# Redesigning a nanobody against a ParE-like toxin domain

The target was a ParE-like toxin domain-containing protein from Enterobacterales.

Target sequence: MQLAEFRICQRATPSVVRKATRFIAAWQRGERIYKRLQTNGYIKIDIGPFWRLLSKDGGGHWHLMSHEAYNREIKK

Starting nanobody, numbered sequentially: EVQLVESGGGLVQAGGSLRLSCVASGIDISTNQMAWYRQPPGNERDWVATIYRGSISYADSVKGRFTVSRDNAKNTLYLQMNSLEPEDTATYYCWDILNDIWGQGTLVTVSS

A model of the two together, with the target as the first chain:
Amino acid sequence: MQLAEFRICQRATPSVVRKATRFIAAWQRGERIYKRLQTNGYIKIDIGPFWRLLSKDGGGHWHLMSHEAYNREIKK
Amino acid sequence: EVQLVESGGGLVQAGGSLRLSCVASGIDISTNQMAWYRQPPGNERDWVATIYRGSISYADSVKGRFTVSRDNAKNTLYLQMNSLEPEDTATYYCWDILNDIWGQGTLVTVSS
């Protein structure tokens, strides 16, 4: 199973990026570490209080962003 | 042995240009997700750019001035840095994100 693509959209430290890779791997193994947004069907993974992975296509592509950028993105 | 080795750093005047290289050995990086990070003196490593296949993203502070490219025949990742500013002074590192392999870094000093 290959790891799904993710893009860094914000100034993420290497520590945050490493966590993102581990969470994407967990998601690919079928772990329920994501939440589905009811309004638009997007899925997200929380990385602590300040970072989010967002997928608009059911896990095909992930975007690593700050919590603030995430809040703006989901309001669109 | 898997290694990433950066080179091309040095002292340059503000407004100048440098081209950094990251040569990989023991691993083929042509399709890997790679990043450039930099560490200013006394600070933590800070994201510069990411490349994955044909997709490249840049930090706002370098967008329009820095360009990432790669040469698959040489198994090499490049960072072309133009219009350098003193704030660009840092040690620059390449990173193979999924394999979690860093180079040793190459120092760039931009004088005013």

All structures and binding outcomes described here were predicted computationally, not measured.

## Round 1: N99E

Following N99E, the target was predicted to be bound about as well as before. Neither side chain at this CDR3 position made steady contact with the target, which probably explains the indifference. The starting nanobody remained the working design.

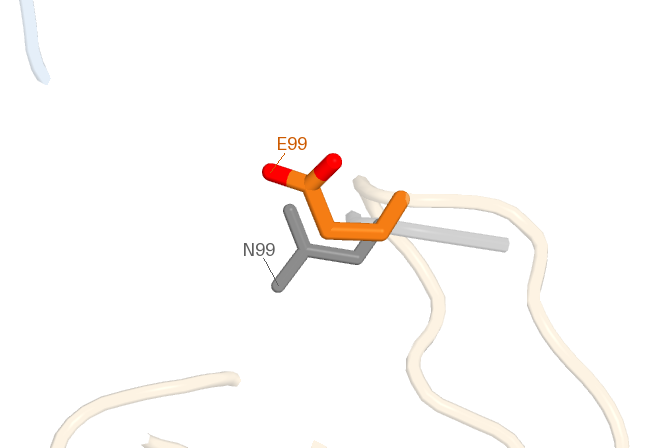
N99E, with no target residue near enough to draw; close-ups show old side chains gray, new ones orange and target residues blue. The close-ups each come from a single predicted structure, whose polar contacts are dashed; only those that persist from model to model count as bonds in the text.

## Round 2: Y52G and Y58F

For predicted binding, Y52G with Y58F was beneficial, and both were kept. In CDR2, Y52 had rested against target E5, which glycine only grazed, while position 58 lacked steady contact either way. New hydrogen bonds linked the binder's R53 backbone to target E5, and binder S57 to the target's I8 backbone. CDR2 may have settled better against the target's strand, though neither substitution was tested alone.

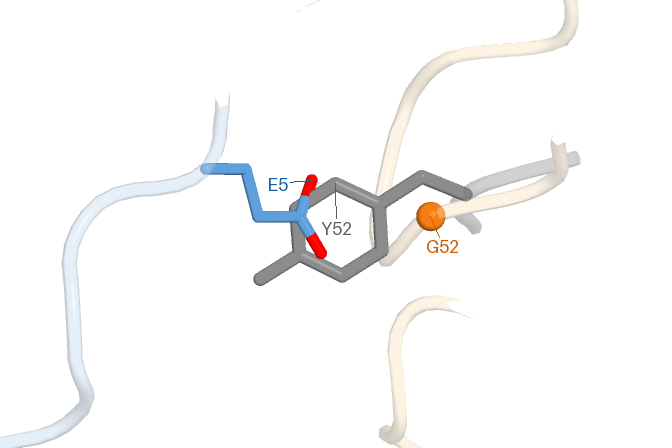
Y52G beside target E5.

## Round 3: S57G and W95N

With S57G and W95N swapped in, the nanobody was predicted to be a far weaker binder, and no reliable complex emerged. Binder S57 had contacted target R7 and I8, while W95 in CDR3 had covered P14, V17 and R18 on the target's helical face. Asparagine cannot replace tryptophan's broad nonpolar surface, a plausible reason for dropping behind the working design.

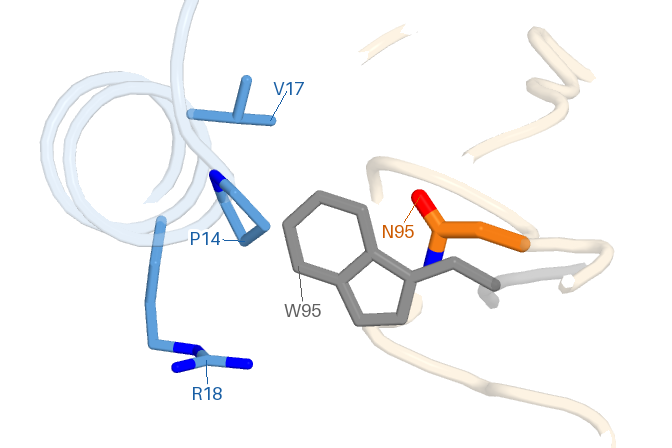
W95N with target P14, V17 and R18.

## Round 4: T31L and D100E

Following T31L and D100E, predicted binding was worse, and neither was kept. CDR1 position 31 only brushed the target before and after. In CDR3, the longer glutamate still touched target R18 but moved its salt bridge from R18 to R22, and binder L98 lost contact with target T21. The acid's reach may therefore matter as well as its charge.

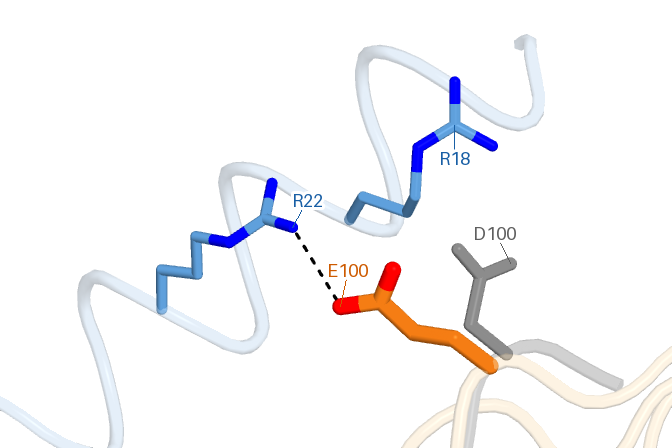
D100E with target R18 and R22.

## Round 5: S57M and D100Q

S57M with D100Q was very harmful to predicted binding, leaving no dependable model of the complex. Methionine may have crowded the spot where serine met target R7 and I8, and neutral glutamine could not reproduce the salt bridge to target R18. Both were discarded.

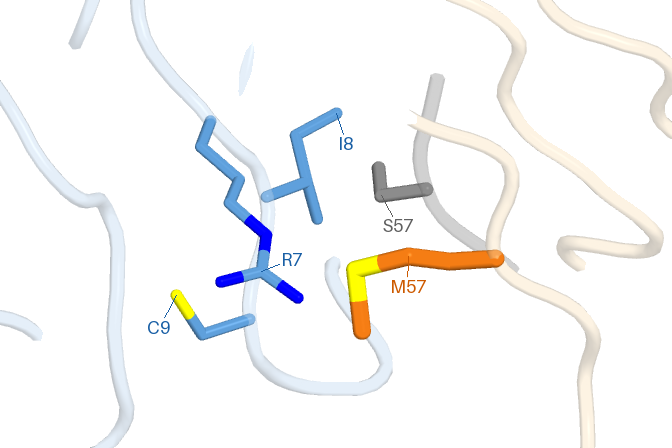
S57M with target R7, I8 and C9.

## Round 6: G52R and R53Y

Swapping in G52R and R53Y gave a much weaker predicted binder that could not be placed with confidence. Binder R53 had hydrogen-bonded to target Q2 and L3 and formed a salt bridge with E5. Tyrosine lacks that charge, and an arginine one position earlier apparently did not compensate. The working design stood.

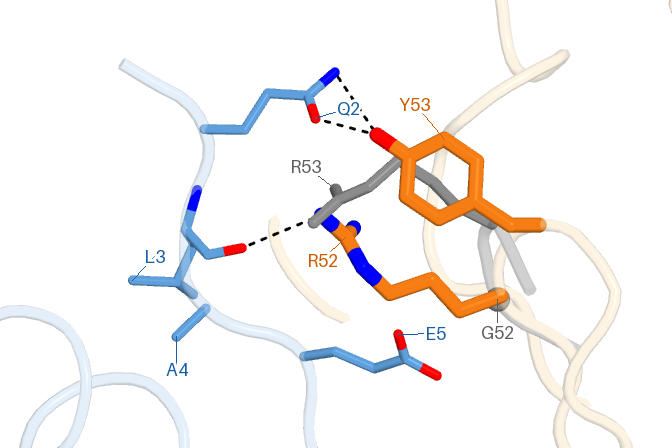
G52R and R53Y with target Q2, L3, A4 and E5.

## Round 7: Q33Y and S57A

Following Q33Y and S57A, the target was predicted to be bound better, and the pair entered the working design. The nanobody shifted its pose. In CDR1, Q33 had hydrogen-bonded to the target's F6 backbone, whereas tyrosine lay against helical T21 and A25 and hydrogen-bonded to Q28. An aromatic ring plausibly suited the shallow surface around these small residues.

Binder A57 gave up serine's hydrogen bond but nestled against target E5 and R7. Binder T50 now bonded to the F6 backbone, and framework E44 paired with target R11, while Y37 lost its hold on target A12 and P14.

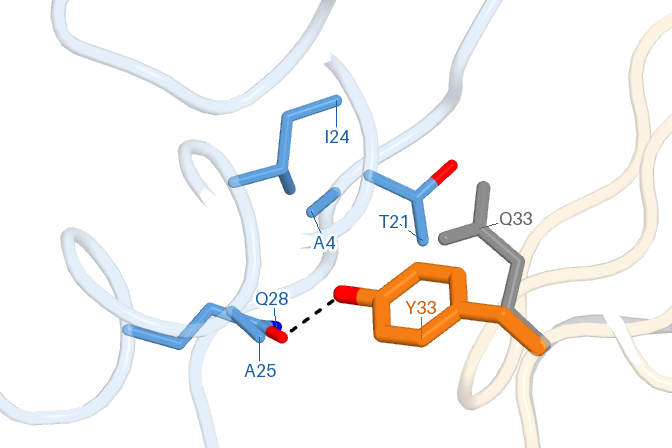
Q33Y with target T21, A25 and Q28, the old binder overlaid on the new pose.

## Round 8: R53V, I97E and D100W

For predicted binding, R53V, I97E and D100W together were severely harmful, yielding no credible pose. Binder R53 had by now touched only target M1. The likelier damage was in CDR3, where a charge replaced the hydrophobic I97 against target R18 and T21, and tryptophan removed the salt bridge to R18. None was retained.

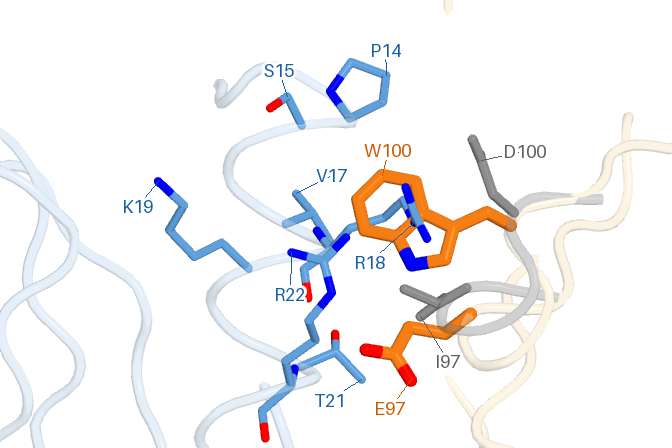
I97E and D100W near target R18, T21 and R22, the variant overlaid on the earlier pose.

## Round 9: S55Y

With S55Y swapped in, the nanobody became a stronger predicted binder and the new working design. This CDR2 serine had hydrogen-bonded to the target's A4 backbone and touched E5; tyrosine spread across A4, E5 and F6. Binder W47, T50 and R53 also gained contacts with target Q10, I8 and Q28, respectively. The broader fit apparently outweighed losing the salt bridges from binder E44 and D46 to target R11.

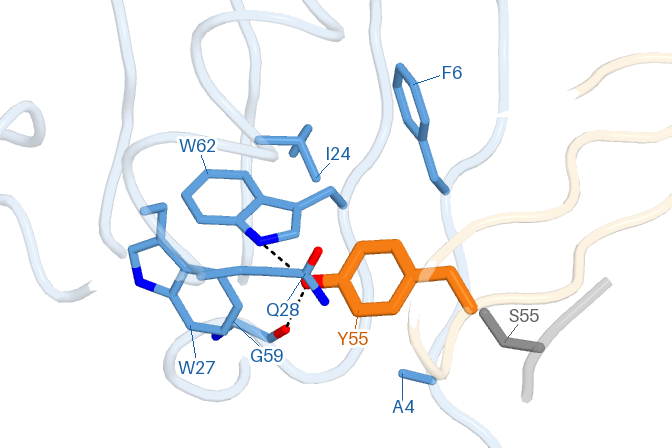
S55Y with nearby target residues including A4, F6, I24 and Q28.

## Round 10: I56S and L98Q

Following I56S and L98Q, predicted binding was far worse, so both were rejected. The pose shifted, and CDR2 position 56 lost its backbone hydrogen bond with target A4. In CDR3, L98 had lain against target T21 and R22, but glutamine bonded to target Q2 instead. Binder Y33 also left the helix, suggesting that leucine's nonpolar contact had helped anchor the arrangement.

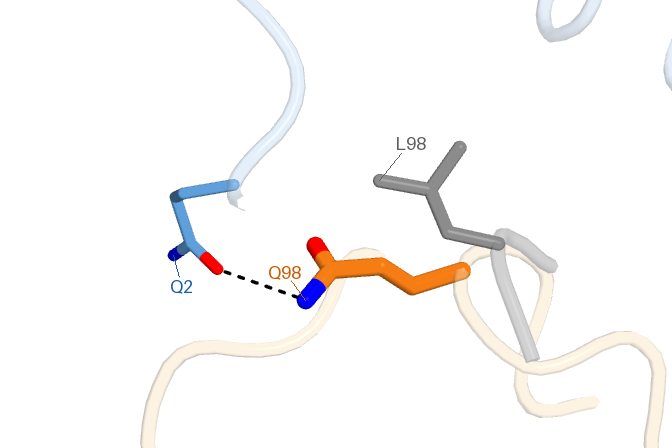
L98Q with target Q2, the old binder overlaid on the new pose.

## Round 11: Y33S, T50K and I56V

Y33S, T50K and I56V were together very harmful to predicted binding and were not kept. In a shifted pose, S33 bonded to target E5 instead of covering T21, A25 and Q28, and V56 lacked the backbone bond to target A4. In CDR2, K50 added a salt bridge to E5, but that apparently could not offset what was lost.

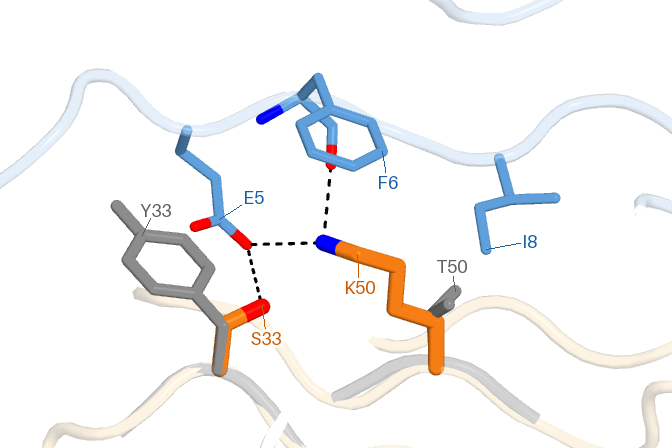
Y33S and T50K with target E5, F6 and I8, the old binder overlaid on the new pose.

## Round 12: Y33I and A59D

Swapping in Y33I and A59D produced a far weaker predicted binder, leaving the working design unchanged. The pose moved, and isoleucine met target F6 instead of the helix, so hydrophobicity alone seemed insufficient at position 33. CDR2 position 59, previously just skimming target Q10, gained a salt bridge to target R11, but binder R38 came close to that same positive charge.

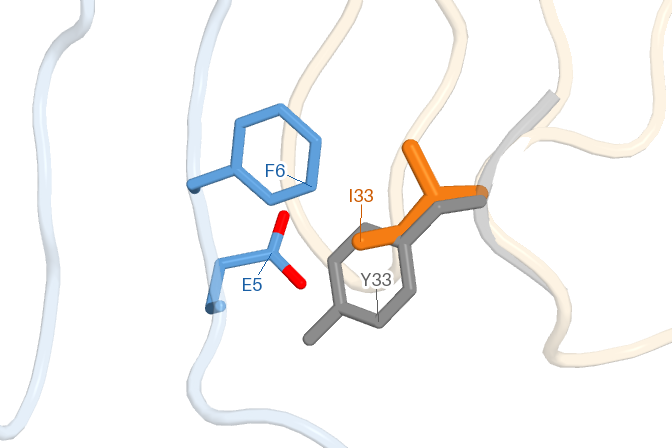
Y33I with target E5 and F6, the old binder overlaid on the new pose.

## Round 13: T50M and A59Q

Following T50M and A59Q, the target was predicted to be bound about equally well, and neither was adopted. Methionine traded threonine's hydrogen bond to the target's F6 backbone for nonpolar contact with F6, I8 and V17, while Q59 made no steady contact. Binder D46 regained target R11, but W47 and Y55 lost contacts. The gains and losses seemingly cancelled.

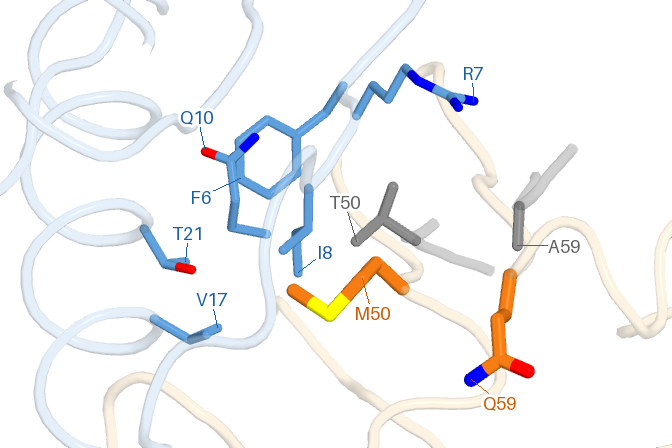
T50M and A59Q with target residues including F6, I8, Q10 and V17.

## Round 14: Y33P and R53Q

For predicted binding, Y33P with R53Q was harmful, and both were set aside. Q53 preserved the hydrogen bond to target Q28, which used the binder's backbone. Proline still touched target T21 but no longer reached A25 or Q28, and binder T50 lost target F6 and I8. Reduced coverage of the helix was a likely contributor.

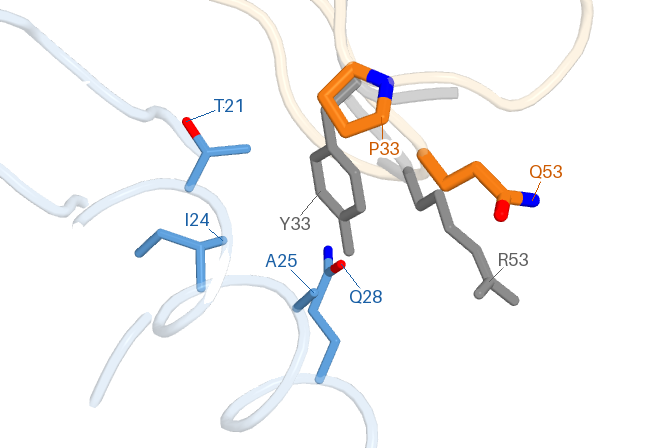
Y33P and R53Q with target T21, I24, A25 and Q28.

## Round 15: G52Y, G54D and I56A

With G52Y, G54D and I56A swapped in, the nanobody was predicted to bind more strongly, and all three were carried forward. The restored Y52 now leaned on target L3, as did binder Y33, and binder D46 recovered its salt bridge with target R11. D54 made no steady contact, and A56 only grazed target A4.

Several hydrogen bonds disappeared, including those from position 56 to target A4 and from Y33 to target Q28. Aromatic contact with the hydrophobic L3 may have repaid them, although no substitution was isolated.

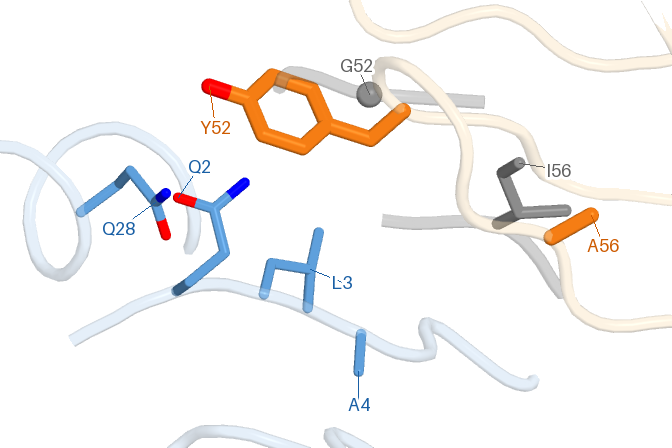
G52Y and I56A with target Q2, L3, A4 and Q28.

## Round 16: Y33I and N99Y

Following Y33I and N99Y, predicted binding was much worse, with no trustworthy pose, and both were dropped. Binder Y33 had spanned target L3, T21 and A25, whereas N99 had scarcely reached target R18. Losing the ring was the likelier cause, consistent with round 12.

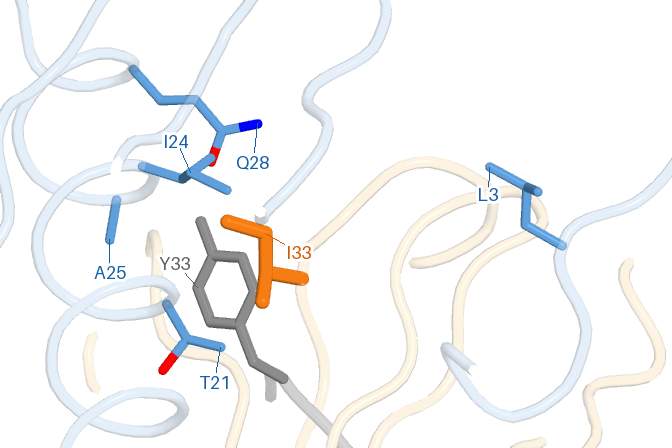
Y33I with target L3, T21, I24, A25 and Q28.

## Round 17: D54E, A56T and I97P

D54E, A56T and I97P together were strongly harmful to predicted binding and left the pose uncertain, so none was kept. Positions 54 and 56 had made little contact, but binder I97 had pressed against target R18 and T21 and hydrogen-bonded to R18 through its backbone. Proline, shorter and conformationally restricted, may have distorted this part of CDR3.

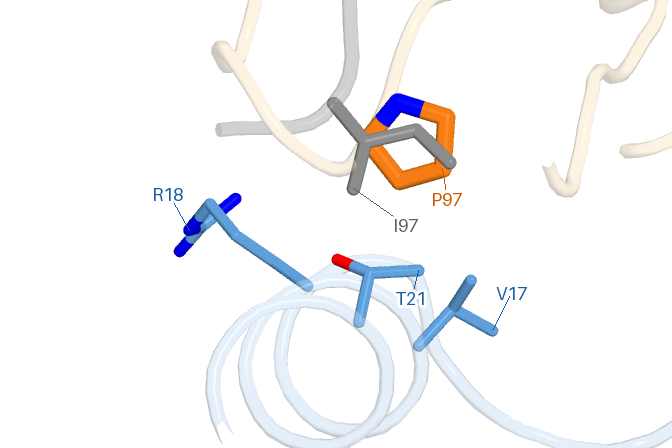
I97P with target V17, R18 and T21.

## What the predictions favored

The best design came from round 15 and was predicted to bind far better than the start, with a confidently modelled interface. It carried Q33Y, G54D, S55Y, I56A, S57A and Y58F, with Y52 restored.

Final sequence: EVQLVESGGGLVQAGGSLRLSCVASGIDISTNYMAWYRQPPGNERDWVATIYRDYAAFADSVKGRFTVSRDNAKNTLYLQMNSLEPEDTATYYCWDILNDIWGQGTLVTVSS

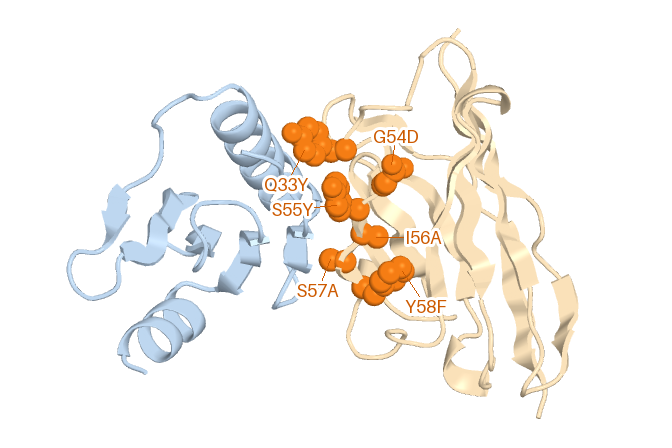
The final complex, with the target pale blue, the binder pale orange and side chains differing from the start as orange spheres.

Along the target's helical face, the predictions favored large nonpolar side chains: binder W95 over P14, V17 and R18, I97 and L98 around T21, and Y33 spanning T21, A25 and L3. They also favored a short acid, D100, against target R18.

Near the target's N-terminus and strand, they favored tyrosines at binder positions 52 and 55, against L3 and A4, and a small alanine at 57, beside E5 and R7. Position 50 accommodated threonine or methionine near target F6. In the framework, W47 covered target R7 and I8, E44 and D46 paired with target R11, and D60 paired with R7, although extra salt bridges did not reliably improve a design.

The predictions argued against removing the ring at 33, placing polar residues at 95, 97 or 98, putting proline at 97, enlarging 57 or replacing D100. Because those substitutions were always tested alongside others, each warning remains an inference.